# Nanobody mutations against bacterial 50S ribosomal protein L17

Target, 50S ribosomal protein L17: MRHRKKRHLRGGRDRRRHELRALVTALVLYEKIETTAARARLARAKAERLITRAKKLDLAARRAILRDLPRQATRKIFEVLAPRYQTRPGGYVRIAHAGHFKDGTKKVLLELIQ

Starting nanobody, numbered sequentially along the chain: QVQLQESGGGLVQAGGSLRLSCTASGRTFNKYVMGWFRQAPGKEREFVATVKPVFGSTDYADSVKGRFTISRDNAKNTVYLQMNSLKPEDTAVYYCAAVRVYRGNRRENFDYWGQGTQVTVSS

In silico complex, binder last:
Amino acid sequence: MRHRKKRHLRGGRDRRRHELRALVTALVLYEKIETTAARARLARAKAERLITRAKKLDLAARRAILRDLPRQATRKIFEVLAPRYQTRPGGYVRIAHAGHFKDGTKKVLLELIQ
Amino acid sequence: QVQLQESGGGLVQAGGSLRLSCTASGRTFNKYVMGWFRQAPGKEREFVATVKPVFGSTDYADSVKGRFTISRDNAKNTVYLQMNSLKPEDTAVYYCAAVRVYRGNRRENFDYWGQGTQVTVSS
Repeated sequence: MRHRKKRHLRGGRDRRRHELRALVTALVLYEKIETTAARARLARAKAERLITRAKKLDLAARRAILRDLPRQATRKIFEVLAPRYQTRPGGYVRIAHAGHFKDGTKKVLLELIQ
Repeated sequence: QVQLQESGGGLVQAGGSLRLSCTASGRTFNKYVMGWFRQAPGKEREFVATVKPVFGSTDYADSVKGRFTISRDNAKNTVYLQMNSLKPEDTAVYYCAAVRVYRGNRRENFDYWGQGTQVTVSS
């Protein structure tokens, strides 16, 4: 009991960082995903910050985003998304209600604007 | 605005190699998508290769894959085309091209062009 609680608590921040990274990665690669409202707000904030940073098209932005995301997703941000949003000042991601998961948790659609 | 100048064209025997260079003047070369196109007599100008900024992703026409390599050197404001295993059908005027926002590999998607350099491959 005591050992399980210690391991669970020690992994909390690392697990949440991994989950956010995975969620932002999926949003970038698939452009439309389902998740919870709380996770969607976090992923939107992160994705929009990274896309805005990438619009500068410099090596410092590449290094910064590679710390957060895998190479494949980072490349798509620079080569597809940054060009798409060059003239848009922000707001690249929308959140829409999508019903509920089987456990009753509110489901939202997290989507890159076209 | 960017101005482009090709060099390195010439006469080469089939099976040989040639390296083209394109030097850019103007600001922010490191942010441009750079490409090579070619035009043989009586034909439309066709895509050869592109290289994107930052990640340096490349793309090639099927007719040159495995034989040609595009690269860029942002410190020298230069893009290169290394052409190996040259064939007579590679004979053309080769043009350097640039665009700020990538829209695809068609000629109408590129905004800036050099004057071209002749490559002639003899059999």

All structures and binding effects here are computed, and none has been tested experimentally.

## CDR2 and the target's helices

Round 1 makes Phe55Met+Arg106Pro in the starting nanobody. Phe55, in CDR2, lies against the target's helical Arg62, Arg71, Thr74, Arg75, Phe78 and Glu79, while Arg106, in CDR3, has no lasting contact. The pair is predicted to boost binding and becomes the reference, the design to beat.

Met55 keeps the same neighbors, and Pro106 makes no steady contact. The binder's Ser57 gains a hydrogen bond to target Arg75, and its Asn30 gains one to the backbone of target Leu57, whose packing partner changes from Lys31 to Val101. Flexible methionine may fit among long side chains better than a ring, though proline could also help by stiffening CDR3.

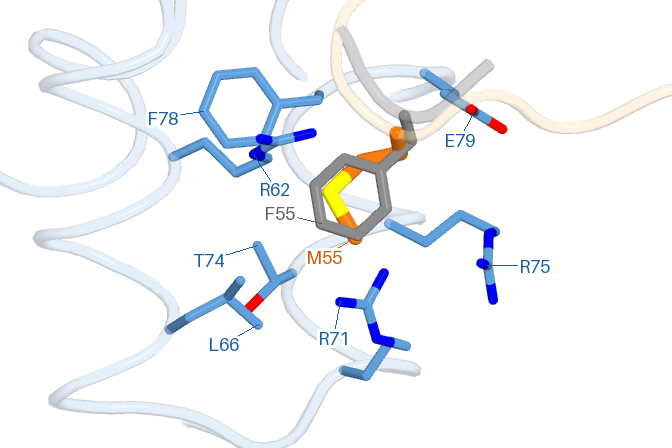
Phe55Met, old side chain gray and new orange, with target Arg62, Arg71, Thr74, Arg75, Phe78 and Glu79 in blue. Each close-up shows one of several predicted models, with close polar atoms joined by dashes; some don't hold up in repeat predictions, and the text doesn't count them.

Round 2 tries Lys52Asn+Val54Phe+Gly56His in CDR2. Lys52 rests on target Glu79, which Gly56 only grazes. Val54 nestles against target Leu57, Arg62 and Phe78, its backbone hydrogen-bonded to Arg62. Predicted affinity falls sharply. No reliable bound arrangement emerges, perhaps because two new rings crowd the loop.

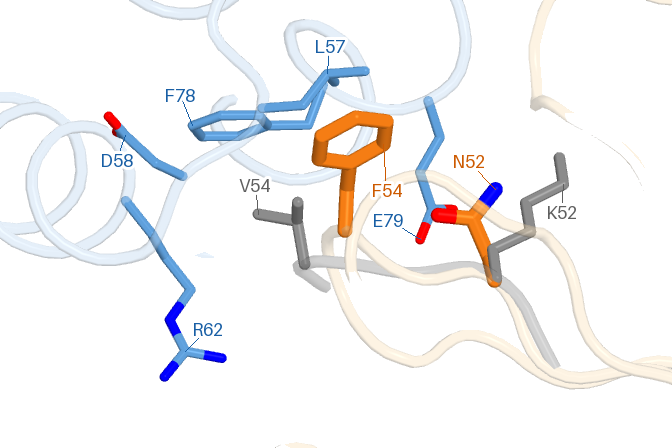
Val54Phe and Lys52Asn overlaid on the reference pose, with target Leu57, Arg62, Phe78 and Glu79.

Round 3 brings Met55Phe+Ser57Asp+Val101Gly. Met55 covers the helical patch, Ser57 hydrogen-bonds to target Arg75 and Glu79, and Val101 in CDR3 touches target Leu57. Computed binding goes down steeply, leaving no trustworthy pose. Aspartate might repel Glu79, and glycine removes a nonpolar side chain.

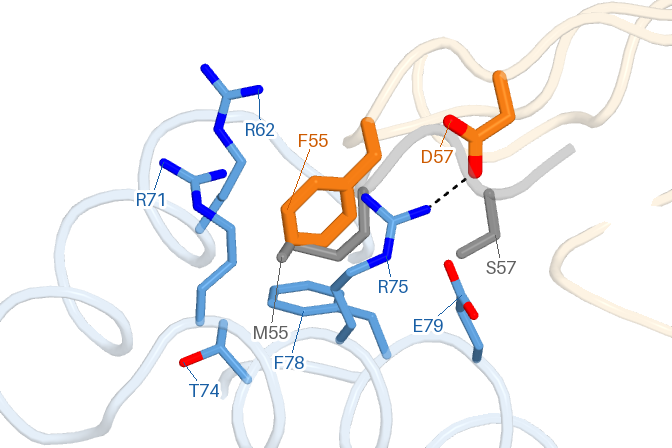
Met55Phe and Ser57Asp with target Arg62, Arg75, Phe78 and Glu79.

In round 4, Asn30Leu+Lys52Arg replaces CDR1's hydrogen bond donor to target Leu57 and the lysine on target Glu79. Predicted affinity is essentially unchanged, so the reference stays. Leu30 just brushes target Leu57, Asp58 and Leu59, while Arg52 lies on Glu79 and bonds to its backbone. One hydrogen bond may simply offset the other.

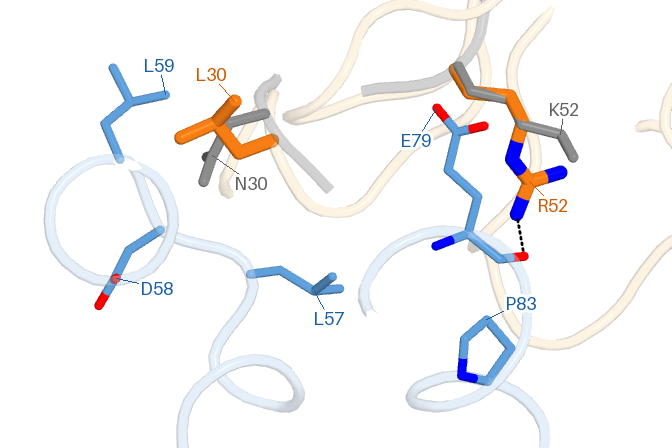
Asn30Leu and Lys52Arg with target Leu57, Asp58, Leu59 and Glu79.

Round 5 applies Lys52Leu+Met55Trp+Gly56Ala to three residues that meet target Glu79, the glycine only faintly. The combination is computed to be highly unfavorable. The nanobody docks differently: Leu52 meets target Leu29 and Tyr30, Trp55 retains only Arg75, and Ala56 has no steady partner. Added bulk and lost positive charge may undermine the original fit.

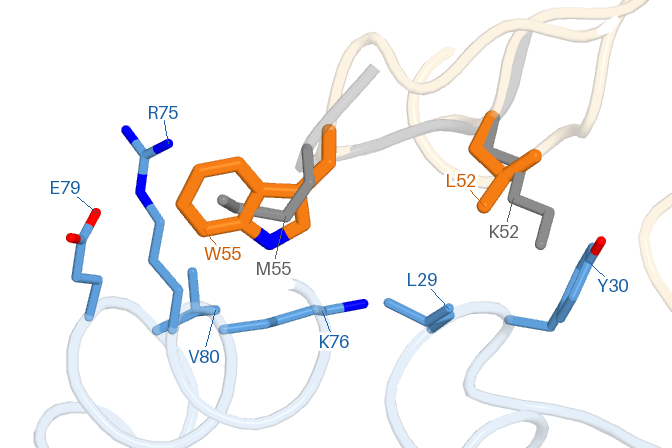
Met55Trp and Lys52Leu, with the old binder overlaid on the new pose, near target Leu29, Tyr30 and Arg75.

Round 6 tests Val54Leu+Met55Gln+Ser57His, changing both CDR2 residues on target Phe78 and the serine bonded to target Arg75 and Glu79. This is predicted to weaken binding greatly, and placement becomes uncertain. Polar glutamine may suit Phe78 poorly, while histidine may be too large to reproduce serine's bonds.

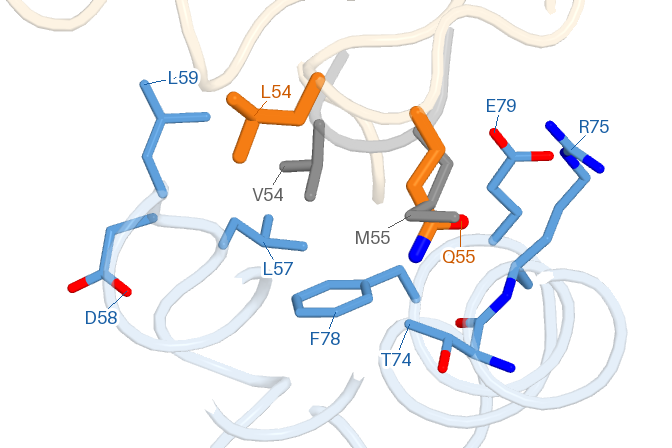
Met55Gln and Val54Leu overlaid on the reference pose, with target Leu57, Arg75, Phe78 and Glu79.

For round 7, Lys52Glu+Val54Thr+Gly56Lys alters two neighbors of target Glu79 and the valine between target Leu57 and Phe78. Predicted affinity plunges, with no convincing complex. Glu52 would put acid beside acid, and threonine would bring a hydroxyl into a largely nonpolar spot.

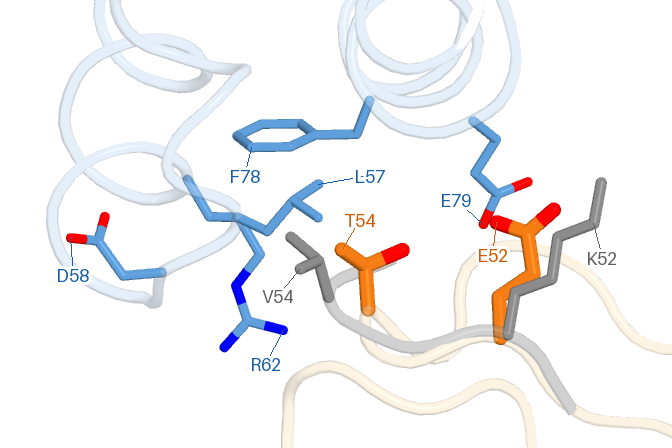
Val54Thr and Lys52Glu overlaid on the reference pose, with target Leu57, Phe78 and Glu79.

Round 8 combines Lys52Arg+Met55Phe+Gly104Ala. Lys52 touches target Glu79, Met55 spans the helical patch, and Gly104 in CDR3 has no steady partner. The set is predicted to diminish binding severely. Yet Arg52 bonds to Glu79's backbone, Phe55 keeps methionine's neighbors and adds target Leu66, and Ala104 stays clear of the target. These contacts do not explain the loss.

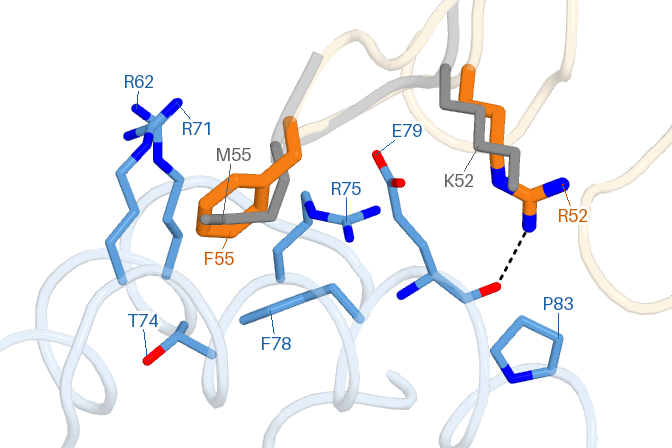
Met55Phe and Lys52Arg with target Arg62, Arg75, Phe78 and Glu79.

## CDR1, CDR3 and the flanks of CDR2

Round 9 introduces Pro53Phe+Val101Thr. Pro53 in CDR2 skims target Glu79, and Val101 leans on Leu57 in a target loop. Computed binding drops far below the reference, without a dependable pose. Threonine may suit the leucine less well, or the bulky ring may disturb CDR2.

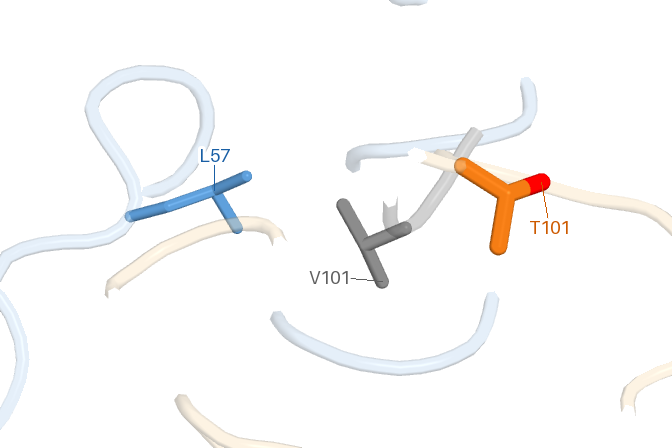
Val101Thr overlaid on the reference pose, with target Leu57.

Round 10 makes Pro53Arg+Gly56Arg+Tyr102Asn. The first two residues scarcely reach target Glu79, whereas Tyr102 in CDR3 lies against target Pro83 and Gln86. The change is computed to be very unfavorable, and docking is unresolved. Extra arginines may be repelled by the arginine-rich target, and asparagine gives up an aromatic surface.

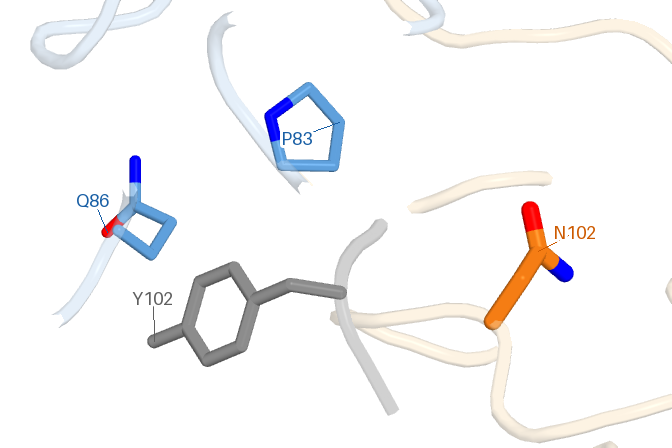
Tyr102Asn overlaid on the reference pose, with target Pro83 and Gln86.

With Asn30Val+Gly56Lys+Ser57Pro, round 11 replaces the asparagine bonded to target Leu57, the glycine near target Glu79 and the serine bonded to target Arg75 and Glu79. Predicted affinity falls heavily, and no clear binding mode remains. Proline has neither a hydroxyl nor a backbone NH, so it probably cannot keep serine's bonds.

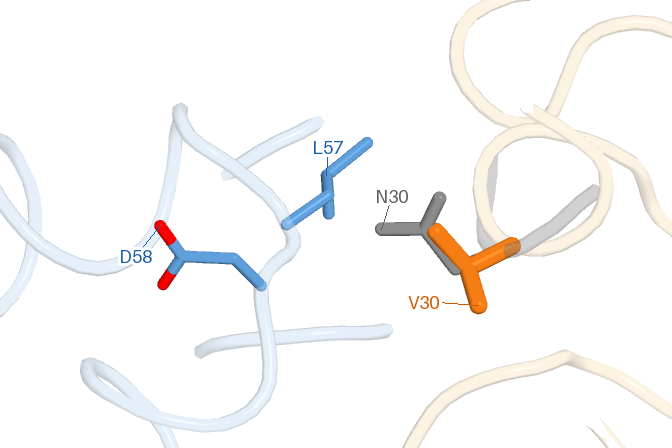
Asn30Val overlaid on the reference pose, with target Leu57 and Asp58.

Round 12 tries Asn30Ser+Lys52Tyr+Ser57Val, again changing the link to target Leu57, along with two partners of target Glu79. It is predicted to weaken binding drastically. The pose is unreliable, plausibly because Glu79 loses both a nearby positive charge and serine's hydroxyl.

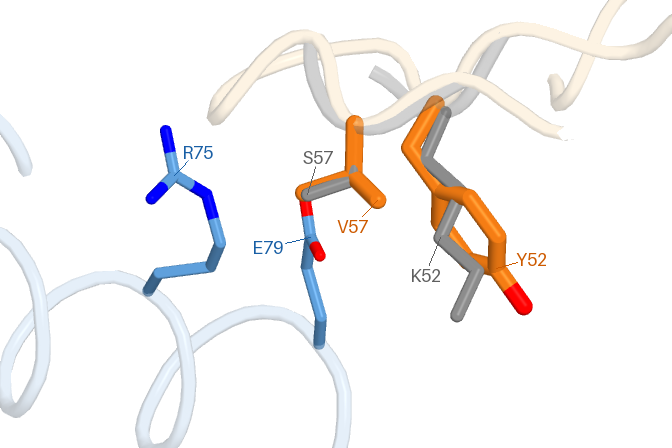
Ser57Val and Lys52Tyr overlaid on the reference pose, with target Arg75 and Glu79.

Round 13 tests Asn30Leu+Tyr102Trp+Arg103Lys. Asn30 bonds to target Leu57, Tyr102 covers target Pro83 and Gln86, and Arg103 in CDR3 has no lasting contact. Predicted affinity rises, and all three mutations join the reference.

Leu30 trades the hydrogen bond for packing on target Leu59, and Trp102 keeps tyrosine's partners. Lys103 makes no steady contact, and Val101 leaves Leu57. The leucine pairing and the broader ring may bury more nonpolar surface, but their contributions cannot be separated.

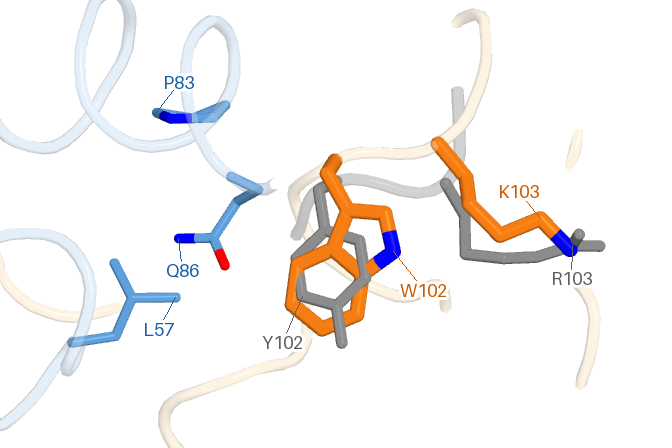
Tyr102Trp and Arg103Lys with target Leu57, Pro83 and Gln86.

## The surface around target Phe78 and Glu79

Round 14 applies Val54Leu+Met55Trp+Trp102Asn to the two CDR2 residues on target Phe78 and the ring on target Pro83 and Gln86. Computed binding goes down sharply. Leu54 reaches target Asp58 and Leu59 but loses Arg62, including the backbone bond. Trp55 gains target Leu66 but loses Arg62 and Phe78, Asn102 keeps only Gln86, and Ser57's bond to Arg75 disappears. The larger side chains probably unseat CDR2.

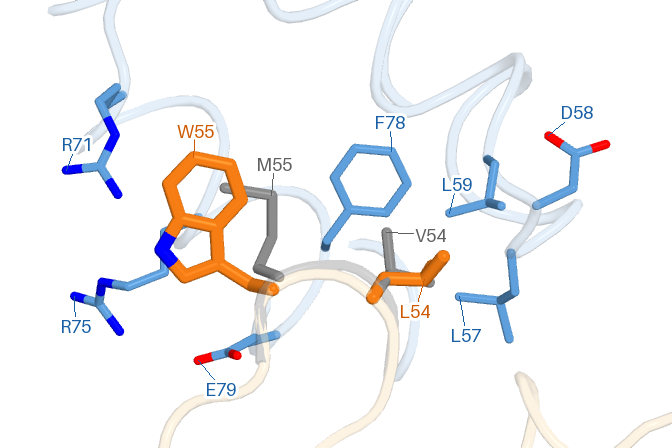
Met55Trp and Val54Leu with target Leu57, Leu59, Arg75 and Phe78.

In round 15, Lys52Met+Met55Phe changes the lysine on target Glu79 and the methionine on the helical patch. The pair is predicted to diminish binding greatly. Met52 still touches Glu79 but carries no charge, Phe55 misses target Arg62 and Phe78, and Ser57 lets go of Arg75. Weaker electrostatic attraction and poorer packing could both contribute.

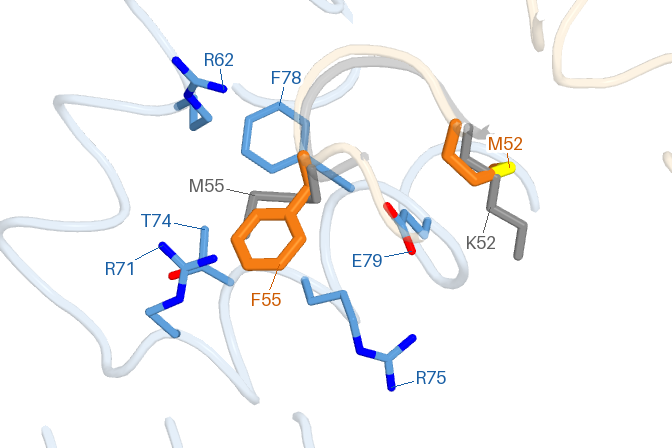
Met55Phe and Lys52Met with target Arg62, Arg75, Phe78 and Glu79.

Round 16 makes Pro53Tyr+Val54Tyr+Ser57Asp. Pro53 grazes target Glu79, Val54 sits against target Leu57, Arg62 and Phe78, and Ser57 bonds to target Arg75 and Glu79. Predicted affinity collapses, and no credible pose results. Tyrosine may overfill valine's space, and aspartate would again face an acid.

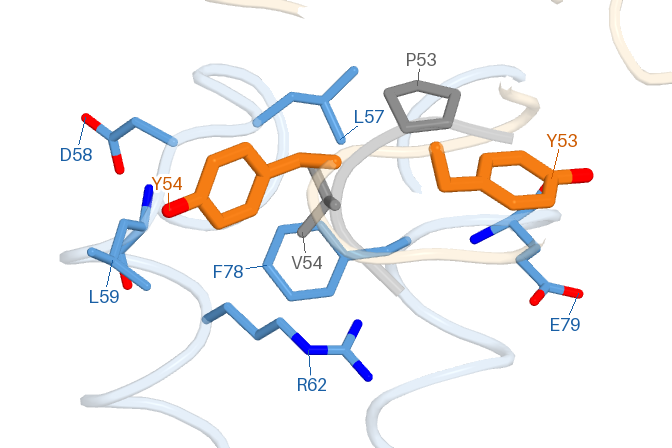
Val54Tyr and Pro53Tyr with target Leu57, Arg62, Phe78 and Glu79.

Round 17 tries Lys52Arg+Pro53Leu, where the lysine rests on target Glu79 and the proline hardly reaches it. Computed binding stays level, and the reference stands. Arg52 keeps the contact, while Leu53 has no steady partner. The binder's Leu30 and Lys31 pick up target Asp58 and Leu57, respectively, but its framework Arg72 approaches target Arg62. Repulsion between these like charges may cancel the added packing.

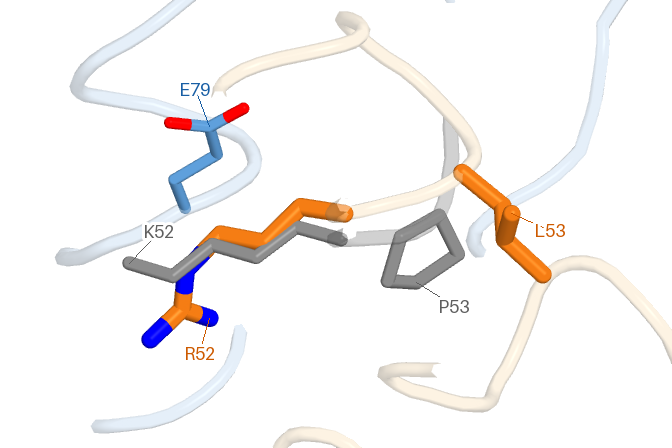
Lys52Arg and Pro53Leu with target Glu79.

Round 18 tests Lys52Arg+Pro53Leu+Arg100Tyr, changing the same two neighbors of target Glu79 plus a CDR3 arginine with no lasting contact. The trio is predicted to strengthen binding and becomes the reference.

The contact changes match round 17, and Tyr100 has no steady partner either. Arg100Tyr is the only difference between the two variants, so it earns the credit in this background, although direct contacts do not explain why. Removing a positive charge may ease repulsion from the basic target, or tyrosine may help shape CDR3.

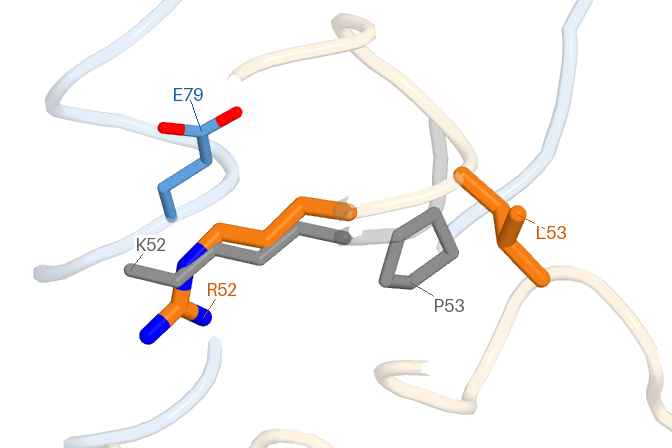
Lys52Arg and Pro53Leu with target Glu79.

## The assembled interface

The best design is that of round 18, with a confidently modeled interface and predicted binding far stronger than at the start. It carries Asn30Leu+Lys52Arg+Pro53Leu+Phe55Met+Arg100Tyr+Tyr102Trp+Arg103Lys+Arg106Pro.

Its sequence: QVQLQESGGGLVQAGGSLRLSCTASGRTFLKYVMGWFRQAPGKEREFVATVRLVMGSTDYADSVKGRFTISRDNAKNTVYLQMNSLKPEDTAVYYCAAVYVWKGNPRENFDYWGQGTQVTVSS

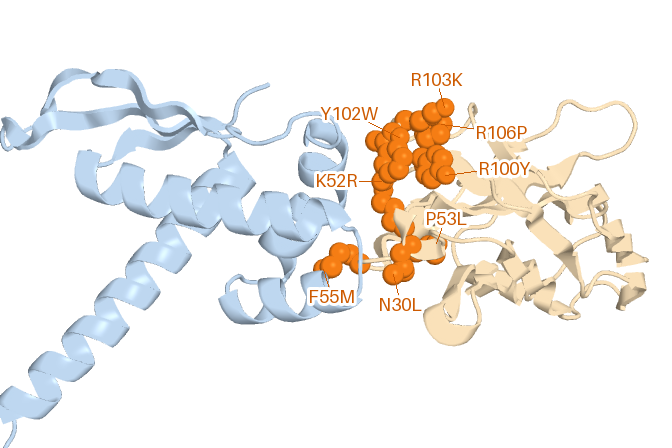
The whole final complex, target pale blue and binder pale orange, with side chains that differ from the start as orange spheres.

The predictions favor a CDR2 built around three binder residues: compact Val54 against target Leu57, Arg62 and Phe78, flexible Met55 across the helical patch, and small, polar Ser57 bonded to target Arg75 and Glu79. They also favor lysine or arginine at binder position 52, beside Glu79, and retaining Gly56.

Around this core, the favored design places Leu30 on target Asp58 and Leu59, Lys31 on Leu57, Val101 on Pro83, and the broad ring of Trp102 against Leu57, Pro83 and Gln86. Away from direct contact, tyrosine is preferred to arginine at binder position 100.

The modeled results argue against bulkier residues at binder positions 54 to 57, acids facing target Glu79, an uncharged residue at 52 and loss of the ring at 102. Because these changes all came in combinations, each warning is an inference from the pattern across rounds.